The target is replication protein A 14 kDa subunit-like, from Centruroides.

Target sequence: MDGYSNQTTKYRINGTLLPQYQGKNVCLLGYVIQRDPNGMSFKLKASDNQIVVIQMKEPIQDSLEGLVEVQGTVTPRNSVLCDHYIEFPTDMASNFDANLYNEAVQLMARYPNYYITF

Starting minibinder: MTLREALARASKNPEKREAAEKRFEEMGVDVDAPLTLERLAKWIINDSEYKEIAEKILREFEKELAKQ

Backbone model:
């Protein structure tokens, strides 16, 4: 396995793009705005200000707040089933330019064959 | 297009280009490798100091992709 030719594609998207990515692996960045008390879901405000439900496979064990990147699969109900998430430090969250990021995401969606890499 | 090429299009100031290149090399970015929109998106998340340059690079990327 060379890695390059067999990379799993994770599409970097915003909330509006979710219906187009059902069943696909996505990377969704946004701000945590609400957590369910049982720790099995939370709501994320994506870079286009759409509110997206994130479904957890295991209960959240730590605090979860601020800017978060969720990697997971888009469900038929347009939620994201979380495989993995990354929390960013507060200073990054404070300085994050959501509008500029969202423009990059929309360009990626328009030209998917040129720059999906990992 | 490489980061080096994108910076040349985004800024005519050699000192600013060199400073930005050094900053990205410190972050582990090879300035001569192909610059992708995924790398640019991660950069926008991680580096607020150079976001004005990142915006200009995004515009150059958009122009180049529109020619495809």
């Amino acid at each position: 396995m060379d890695g390059y030719s067999n990379q799993t594609t994770k599409y970097r998207i915003n909330g509006t793009l979710l219906p187009q990515y059902q069943g696909k692996n996505v990377c969704l960045l946004g701000y945590v705005i609400q957590r369910d008390p049982n720790g099995m879901s939370f709501k994320l405000k994506a870079s286009d200000n759409q509110i997206v439900v994130i479904q957890m496979k295991e209960p959240i064990q730590d605090s979860l707040e601020g800017l978060v990147e969720v990697q997971g699969t888009v469900t038929p109900r347009n939620s994201v089933l979380c495989d993995h998430y990354i929390e960013f430090p507060t200073d990054m969250a404070s300085n994050f330019d959501a509008n500029l990021y969202n423009e990059a995401v929309q360009l990626m969606a328009r030209y998917p064959n040129y720059y999906i890499t990992f | 297009m490489t980061l080096r090429e994108a910076l040349a299009r985004a800024s005519k100031n050699p000192e600013k280009r060199e400073a930005a290149e050094k900053r990205f090399e410190e972050m582990g970015v090879d300035v001569d490798a192909p610059l992708t929109l995924e790398r640019l998106a991660k950069w926008i998340i991680n580096d607020s100091e150079y976001k004005e340059i990142a915006e200009k690079i995004l515009r150059e990327f958009e122009k180049e992709l529109a020619k495809q």

All structures and binding effects described here are computed predictions, and none has been measured.

## Step 1: positions 37, 41 and 58

The starting binder, which serves as the first reference, receives Leu37Ile, Ala41Ser and Leu58Val. In its third helix, Leu37 lies against target Leu107, Met108 and Tyr115, and Ala41 against target Tyr101. Leu58, in its fourth helix, meets target Glu103 and Ala104.

The variant is far less likely to bind, by the model, and is dropped. No reliable complex emerges. Beta-branched residues and serine suit helices less well than leucine and alanine, which may contribute, but the three effects cannot be separated.

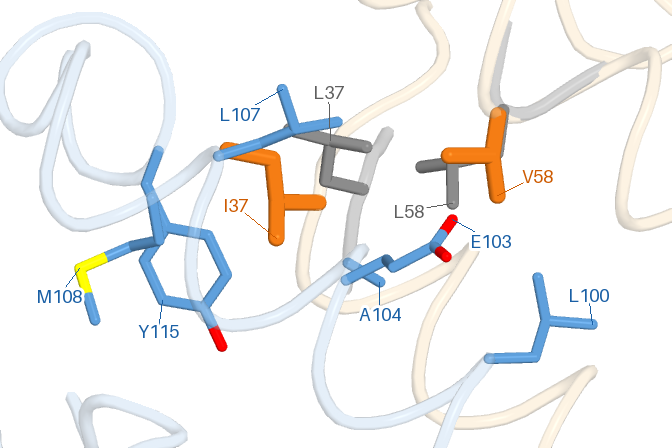
Leu37Ile and Leu58Val near target Glu103, Ala104, Leu107 and Met108, with old side chains gray, new ones orange and target residues blue. Here and below, any dashes link polar atoms that lie close in one sampled model; the description keeps to bonds found in a majority of the models.

## Step 2: positions 45, 59 and 62

The mutations are Ile45Thr, Arg59His and Glu62Arg. Binder Ile45 sits among target Leu29, Phe88, Phe96 and Tyr101, Arg59 forms a salt bridge with target Glu103, and Glu62 rests on target Leu107.

Together they are predicted to be very harmful, so the reference stays. The binder's placement becomes uncertain. Plausible costs include a polar hydroxyl in a hydrophobic pocket and a mostly neutral histidine replacing a charged partner.

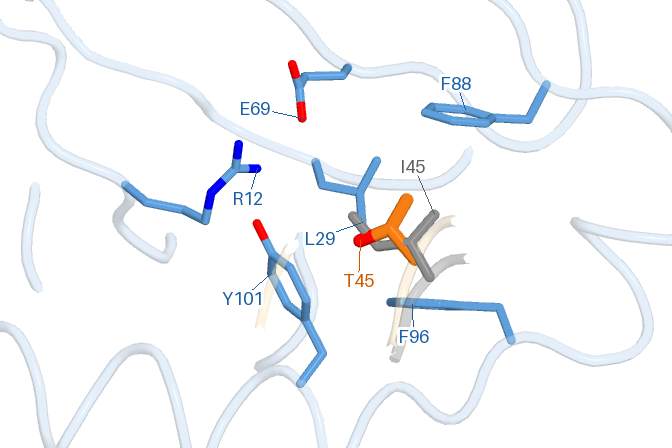
Ile45Thr with target Leu29, Phe88, Phe96 and Tyr101.

## Step 3: position 65

Leu65Trp changes a residue near the end of the binder's fourth helix that touches target Leu107, Tyr111, Tyr114 and Tyr115.

The modelled interaction gets weaker, and leucine is retained. Tryptophan reaches only target Tyr111 and Tyr114, suggesting that its broad, rigid ring fits here less well than leucine does.

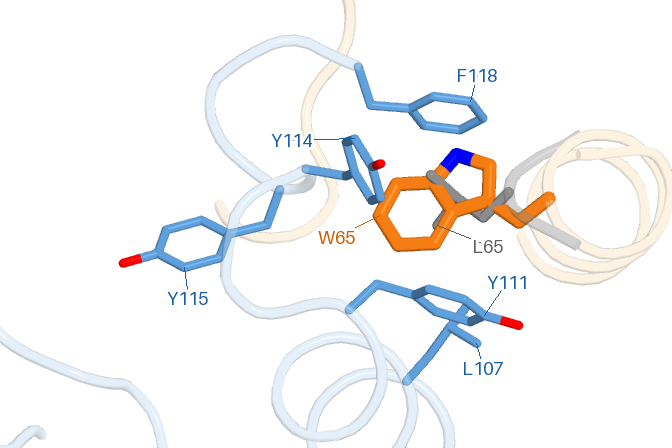
Leu65Trp beside target Leu107, Tyr111, Tyr114 and Tyr115.

## Step 4: positions 38, 45 and 66

This step combines Glu38Leu, Ile45Tyr and Ala66Gly. Binder Glu38 pairs with the charge of target Arg12 and touches target Phe118. Ile45 occupies the pocket by target Phe88, while Ala66 grazes target Tyr111.

The variant scores far below the reference and is discarded. With no dependable complex, the cause is open: leucine cannot form the salt bridge, tyrosine may overfill the pocket, and glycine may loosen the helix.

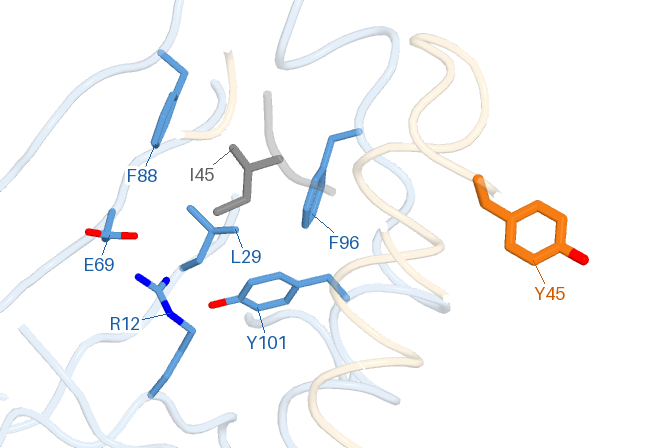
Ile45Tyr near target Leu29, Phe88, Phe96 and Tyr101, with the variant laid onto the earlier design's pose.

## Step 5: position 25

Glu25Arg reverses a charge in the binder's second helix, at a position with no lasting target contact.

It is expected to enhance affinity, and the variant becomes the reference. Arg25 also stays clear of the target, although binder Asn46 now touches target Met92. The contacts offer no direct explanation for the gain.

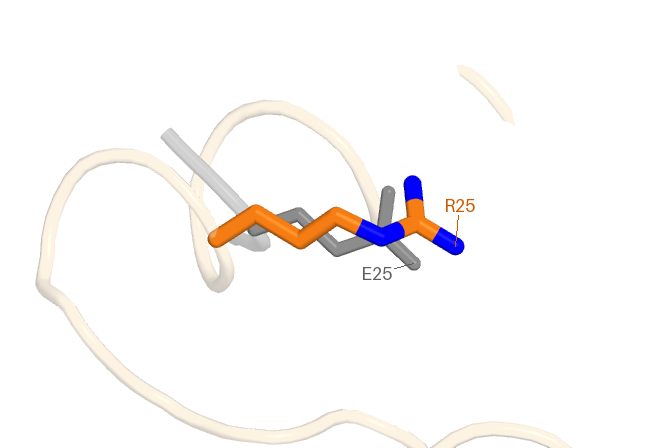
Glu25Arg, with no target residue close enough to be drawn.

## Step 6: positions 55, 62 and 65

Glu55Leu, Glu62Lys and Leu65Trp all fall in the binder's fourth helix. Glu55 leans on target Leu100, Glu62 on target Leu107, and Leu65 on target Leu107, Tyr111 and Tyr114.

The modelled interaction gets much weaker, and none is kept. The model finds no convincing arrangement for the pair. Trp65 was already unfavorable alone, and the further effect of removing the two glutamates cannot be divided between them.

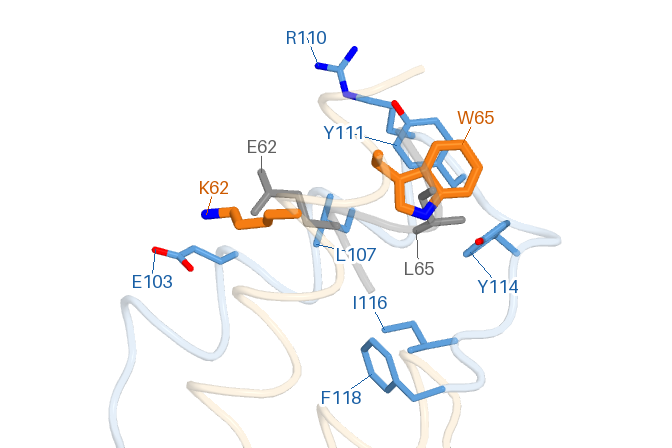
Leu65Trp and Glu62Lys near target Leu107, Arg110, Tyr111 and Tyr114.

## Step 7: positions 27, 64 and 66

The binder receives Met27Phe, Glu64Lys and Ala66Lys. Neither Met27, in the second helix, nor Glu64, in the fourth, contacts the target consistently, and Ala66 only brushes target Tyr111.

By the model, this variant is more likely to bind, and all three mutations carry forward. Phe27 lies on target Pro89 and Met92, Lys64 hydrogen-bonds to the backbone of target Thr117, and Lys66 remains marginal. Binder Glu60 and Phe61 also reach target Phe118 and Thr117, respectively. A wider interface probably helps, though this step credits no single mutation.

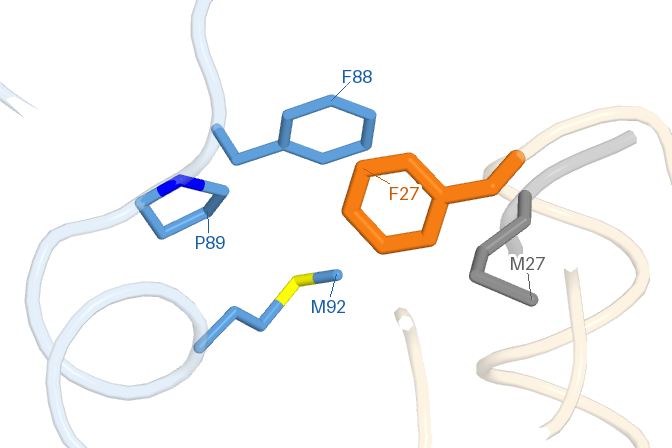
Met27Phe with target Phe88, Pro89 and Met92, the old binder laid onto the new pose.

## Step 8: position 41

Ala41Val enlarges the small binder side chain facing target Tyr101.

The variant scores below the reference and is set aside. Valine touches target Arg12 as well as Tyr101, but binder Glu38 no longer packs against that arginine, and binder Phe27 leaves target Pro89. In this background, the extra bulk may shift neighboring contacts.

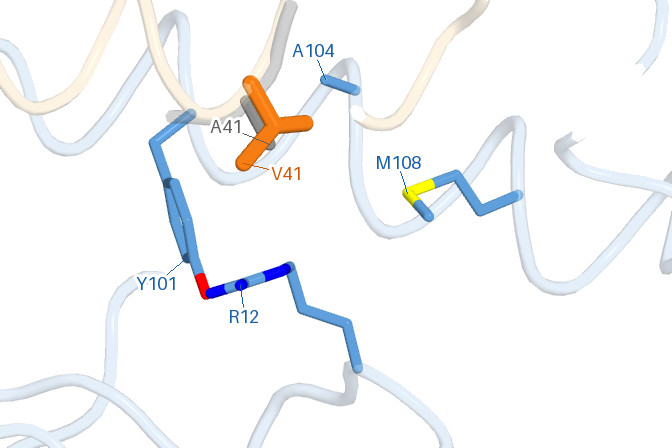
Ala41Val among target Arg12, Tyr101, Ala104 and Met108.

## Step 9: positions 27 and 35

Phe27Trp is paired with Leu35Thr. Binder Phe27 covers target Pro89 and Met92, and Leu35, in a loop, makes a backbone-to-backbone hydrogen bond with target Phe118.

The pair is expected to reduce affinity and is not adopted. Trp27 has no stable contact, Thr35 just skims target Thr117, and binder Lys64 loses its hydrogen bond. The larger ring may fit poorly, or the altered loop may hold the target's tail less well.

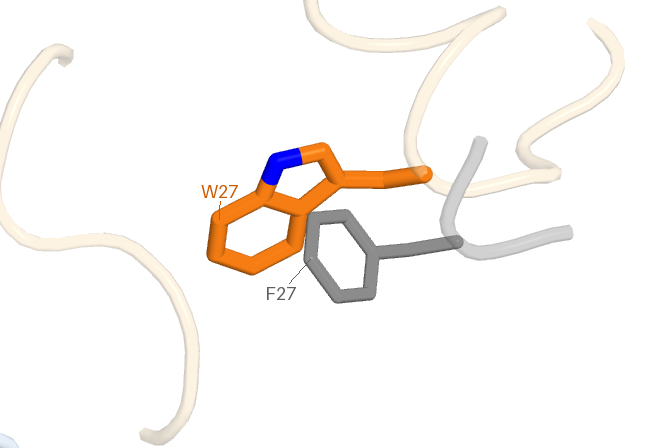
Phe27Trp, with the old binder laid onto the new pose and no target residue close enough to be drawn.

## Step 10: positions 41, 46 and 64

The mutations are Ala41Pro, Asn46Gln and Lys64Asp. Binder Ala41 faces target Tyr101, Asn46 touches target Met92, and Lys64 bonds to the backbone of target Thr117.

A large drop in affinity is predicted, leaving the reference unchanged. No trustworthy complex is produced. Proline is a natural suspect because it breaks backbone hydrogen bonding within a helix, but it is not tested alone.

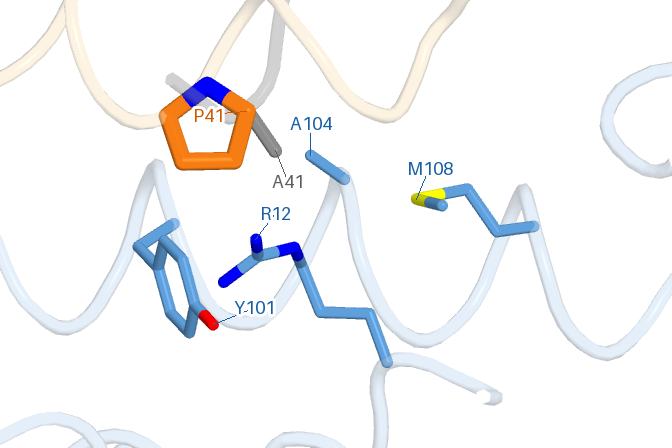
Ala41Pro near target Arg12, Tyr101, Ala104 and Met108.

## Step 11: positions 41, 48 and 64

Ala41Val returns alongside Ser48Pro and Lys64Glu. Binder Ala41 meets target Tyr101, Ser48 touches target Asn95 from the loop after the third helix, and Lys64 reaches the backbone of target Thr117.

This combination is predicted to be strongly harmful and is rejected. Val41 adds target Arg12 and Pro48 keeps target Asn95, but Glu64 makes no lasting contact. Binder Phe27 comes away from target Pro89 and Met92, and Glu38 stops packing on target Arg12. These scattered losses suggest a shift in how the binder sits.

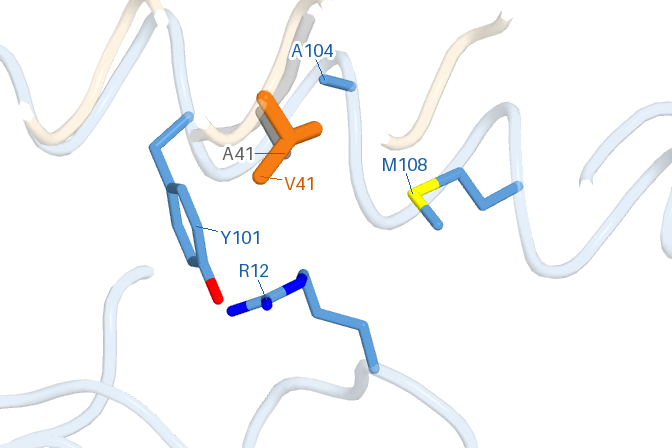
Ala41Val with target Arg12, Tyr101, Ala104 and Met108.

## Step 12: position 48

Ser48Pro is now made alone, at the binder's loop contact with target Asn95.

The binder is less likely to bind, by the model, so serine stays. Proline still touches target Asn95. Elsewhere, binder Thr36 gains target Tyr115 while Phe61 loses target Thr117. The local contacts do not explain the decline.

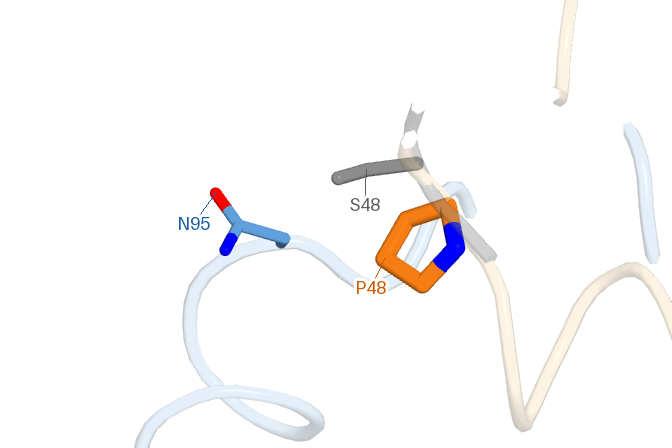
Ser48Pro beside target Asn95.

## Step 13: positions 41, 46 and 48

Ala41Val, Asn46Ile and Ser48Pro are made together. The original binder residues touch target Tyr101, Met92 and Asn95, respectively.

The modelled interaction gets stronger, and this variant is the new reference. Val41 meets target Arg12 and Tyr101, Pro48 keeps target Asn95, and Ile46 only grazes target Met92. Binder Arg23 gains a salt bridge with target Asp91 and packs against target Met92, while Glu38 gives up its packing on target Arg12.

Val41 and Pro48 were each unfavorable alone, so the gain seems to depend on their context. Ile46 may help the binder settle differently, but it is never tested by itself.

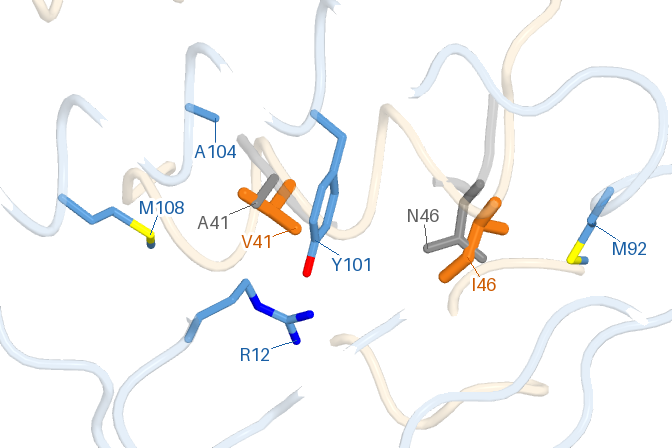
Ala41Val and Asn46Ile near target Arg12, Met92 and Tyr101.

## Step 14: positions 27, 42 and 48

This step makes Phe27Leu, Lys42Gln and Pro48Leu. Binder Phe27 now spans target Ile86, Phe88, Pro89 and Met92. Lys42 sits near the like charge of target Arg12, and Pro48 touches target Asn95.

The result scores far below the reference and goes no further. Leu27 retains only a faint contact with target Met92, Gln42 has no consistent partner, and Leu48 stays on target Asn95. Binder Ile45 also loses target Phe96. Losing the aromatic ring is a plausible cause, though the other mutations may contribute.

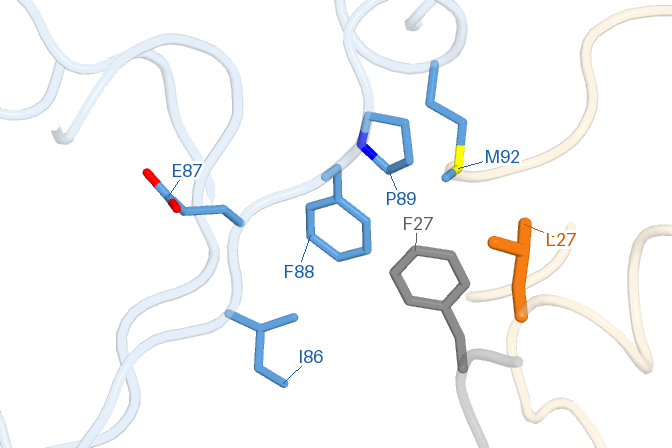
Phe27Leu near target Ile86, Phe88, Pro89 and Met92.

## Step 15: positions 42 and 47

Lys42Arg comes with Asp47Ala. Binder Lys42 is close to target Arg12, whereas Asp47, in a loop, has no regular target contact.

The pair is predicted to be helpful, and both join the reference. The contacts do not show why: Arg42 still faces the positive charge of target Arg12, and Ala47 stays off the interface. Binder Arg23 even loses its salt bridge with target Asp91, and Ile45 its contact with target Phe96.

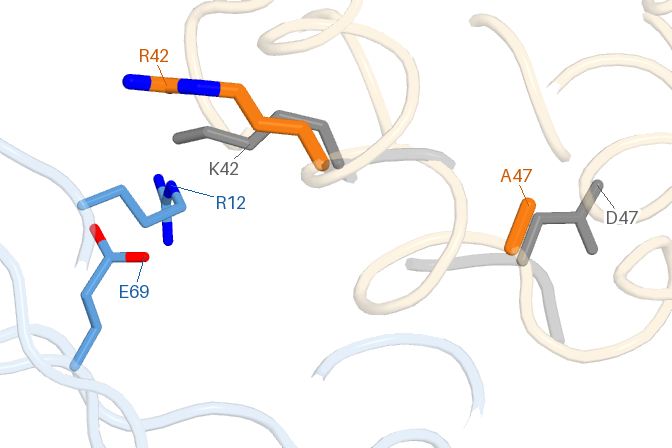
Lys42Arg and Asp47Ala, with target Arg12 and Glu69.

## Step 16: position 37

Leu37Met alters the binder residue lying against target Leu107 and Met108.

It is predicted to be harmless but brings no clear gain, so leucine remains. Methionine keeps target Met108 and trades Leu107 for Ala104 and Tyr114, while binder Lys64 picks up target Phe118. One flexible hydrophobic side chain apparently substitutes for the other.

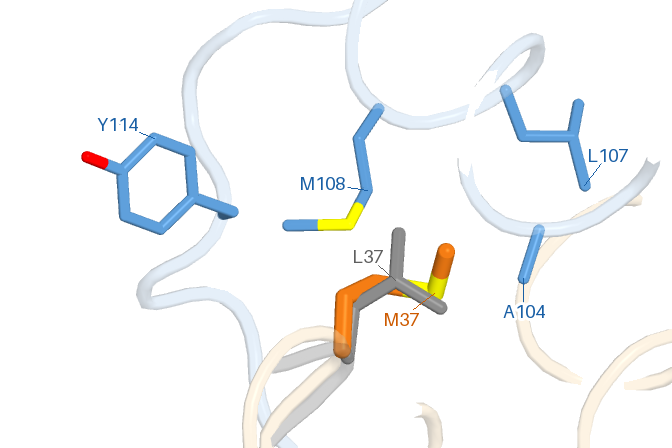
Leu37Met among target Ala104, Leu107, Met108 and Tyr114.

## Step 17: position 27

Phe27Ile replaces the binder ring that covers target Ile86, Phe88, Pro89 and Met92.

This single mutation is expected to reduce affinity sharply, and phenylalanine is kept. Ile27 holds no stable contact, and binder Arg23 leaves target Met92. Binder Ile46 and Lys64 gain packing on target Met92 and Phe118, respectively, and Arg42 moves away from target Arg12, but these changes do not compensate. With leucine and tryptophan also missing this patch, phenylalanine's size and flat shape appear to matter more than hydrophobicity alone.

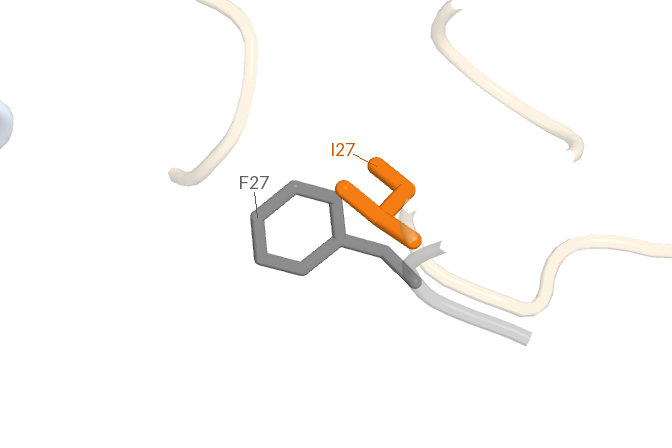
Phe27Ile, with the old binder laid onto the new pose and no target residue close enough to be drawn.

## Step 18: position 64

Lys64Asn changes the binder residue that hydrogen-bonds to the backbone of target Thr117.

The variant scores about level with the reference, which keeps lysine. Asn64 lacks the hydrogen bond and only brushes target Phe118, so that bond seems dispensable in this background.

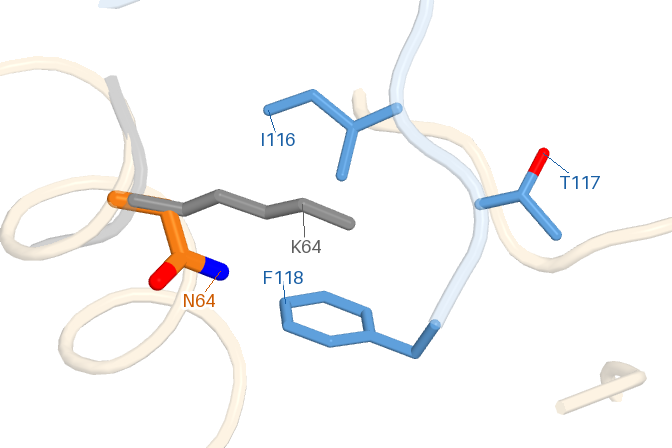
Lys64Asn near target Ile116, Thr117 and Phe118.

## The resulting design

The best design comes from step 15 and carries Glu25Arg, Met27Phe, Ala41Val, Lys42Arg, Asn46Ile, Asp47Ala, Ser48Pro, Glu64Lys and Ala66Lys. By the model, it is far more likely to bind than the starting binder, and its interface is predicted with confidence.

Final sequence: MTLREALARASKNPEKREAAEKRFREFGVDVDAPLTLERLVRWIIIAPEYKEIAEKILREFEKKLKKQ

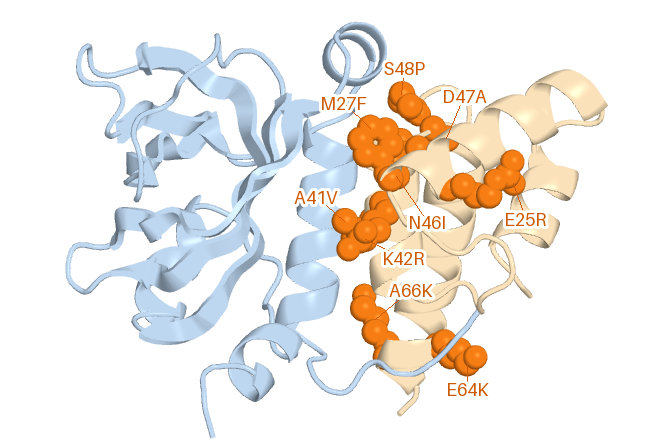
The whole final complex, with the target pale blue, the binder pale orange and side chains that differ from the start as orange spheres.

## What the predictions favor

The predictions favor a largely hydrophobic face on the binder's third and fourth helices, extended by Phe27 over target Ile86, Phe88, Pro89 and Met92. Binder Ile45 fills the pocket of target Leu29, Phe88 and Tyr101, with Ile44 and Leu58 against the target helix from Leu100 to Ala104. Binder position 37 accepts leucine or methionine beside target Met108, and position 65 prefers leucine to tryptophan beside target Leu107 and Tyr111. Val41 and Pro48 are favored only together with Ile46.

Around this core, binder Glu38, Lys51 and Arg59 form salt bridges with target Arg12, Asp97 and Glu103, respectively, though none is tested in isolation. The target's tail, Thr117 and Phe118, is held by binder Phe61 and the backbone of Leu35, while nearby position 64 takes lysine or asparagine.

The clearest changes to avoid are isoleucine at binder position 27 and tryptophan at 65. Leucine or tryptophan at 27, threonine or tyrosine at 45, proline at 41, a positive charge at 62 and a return to an acidic residue at 64 also look unfavorable, but that evidence comes only from combined mutations.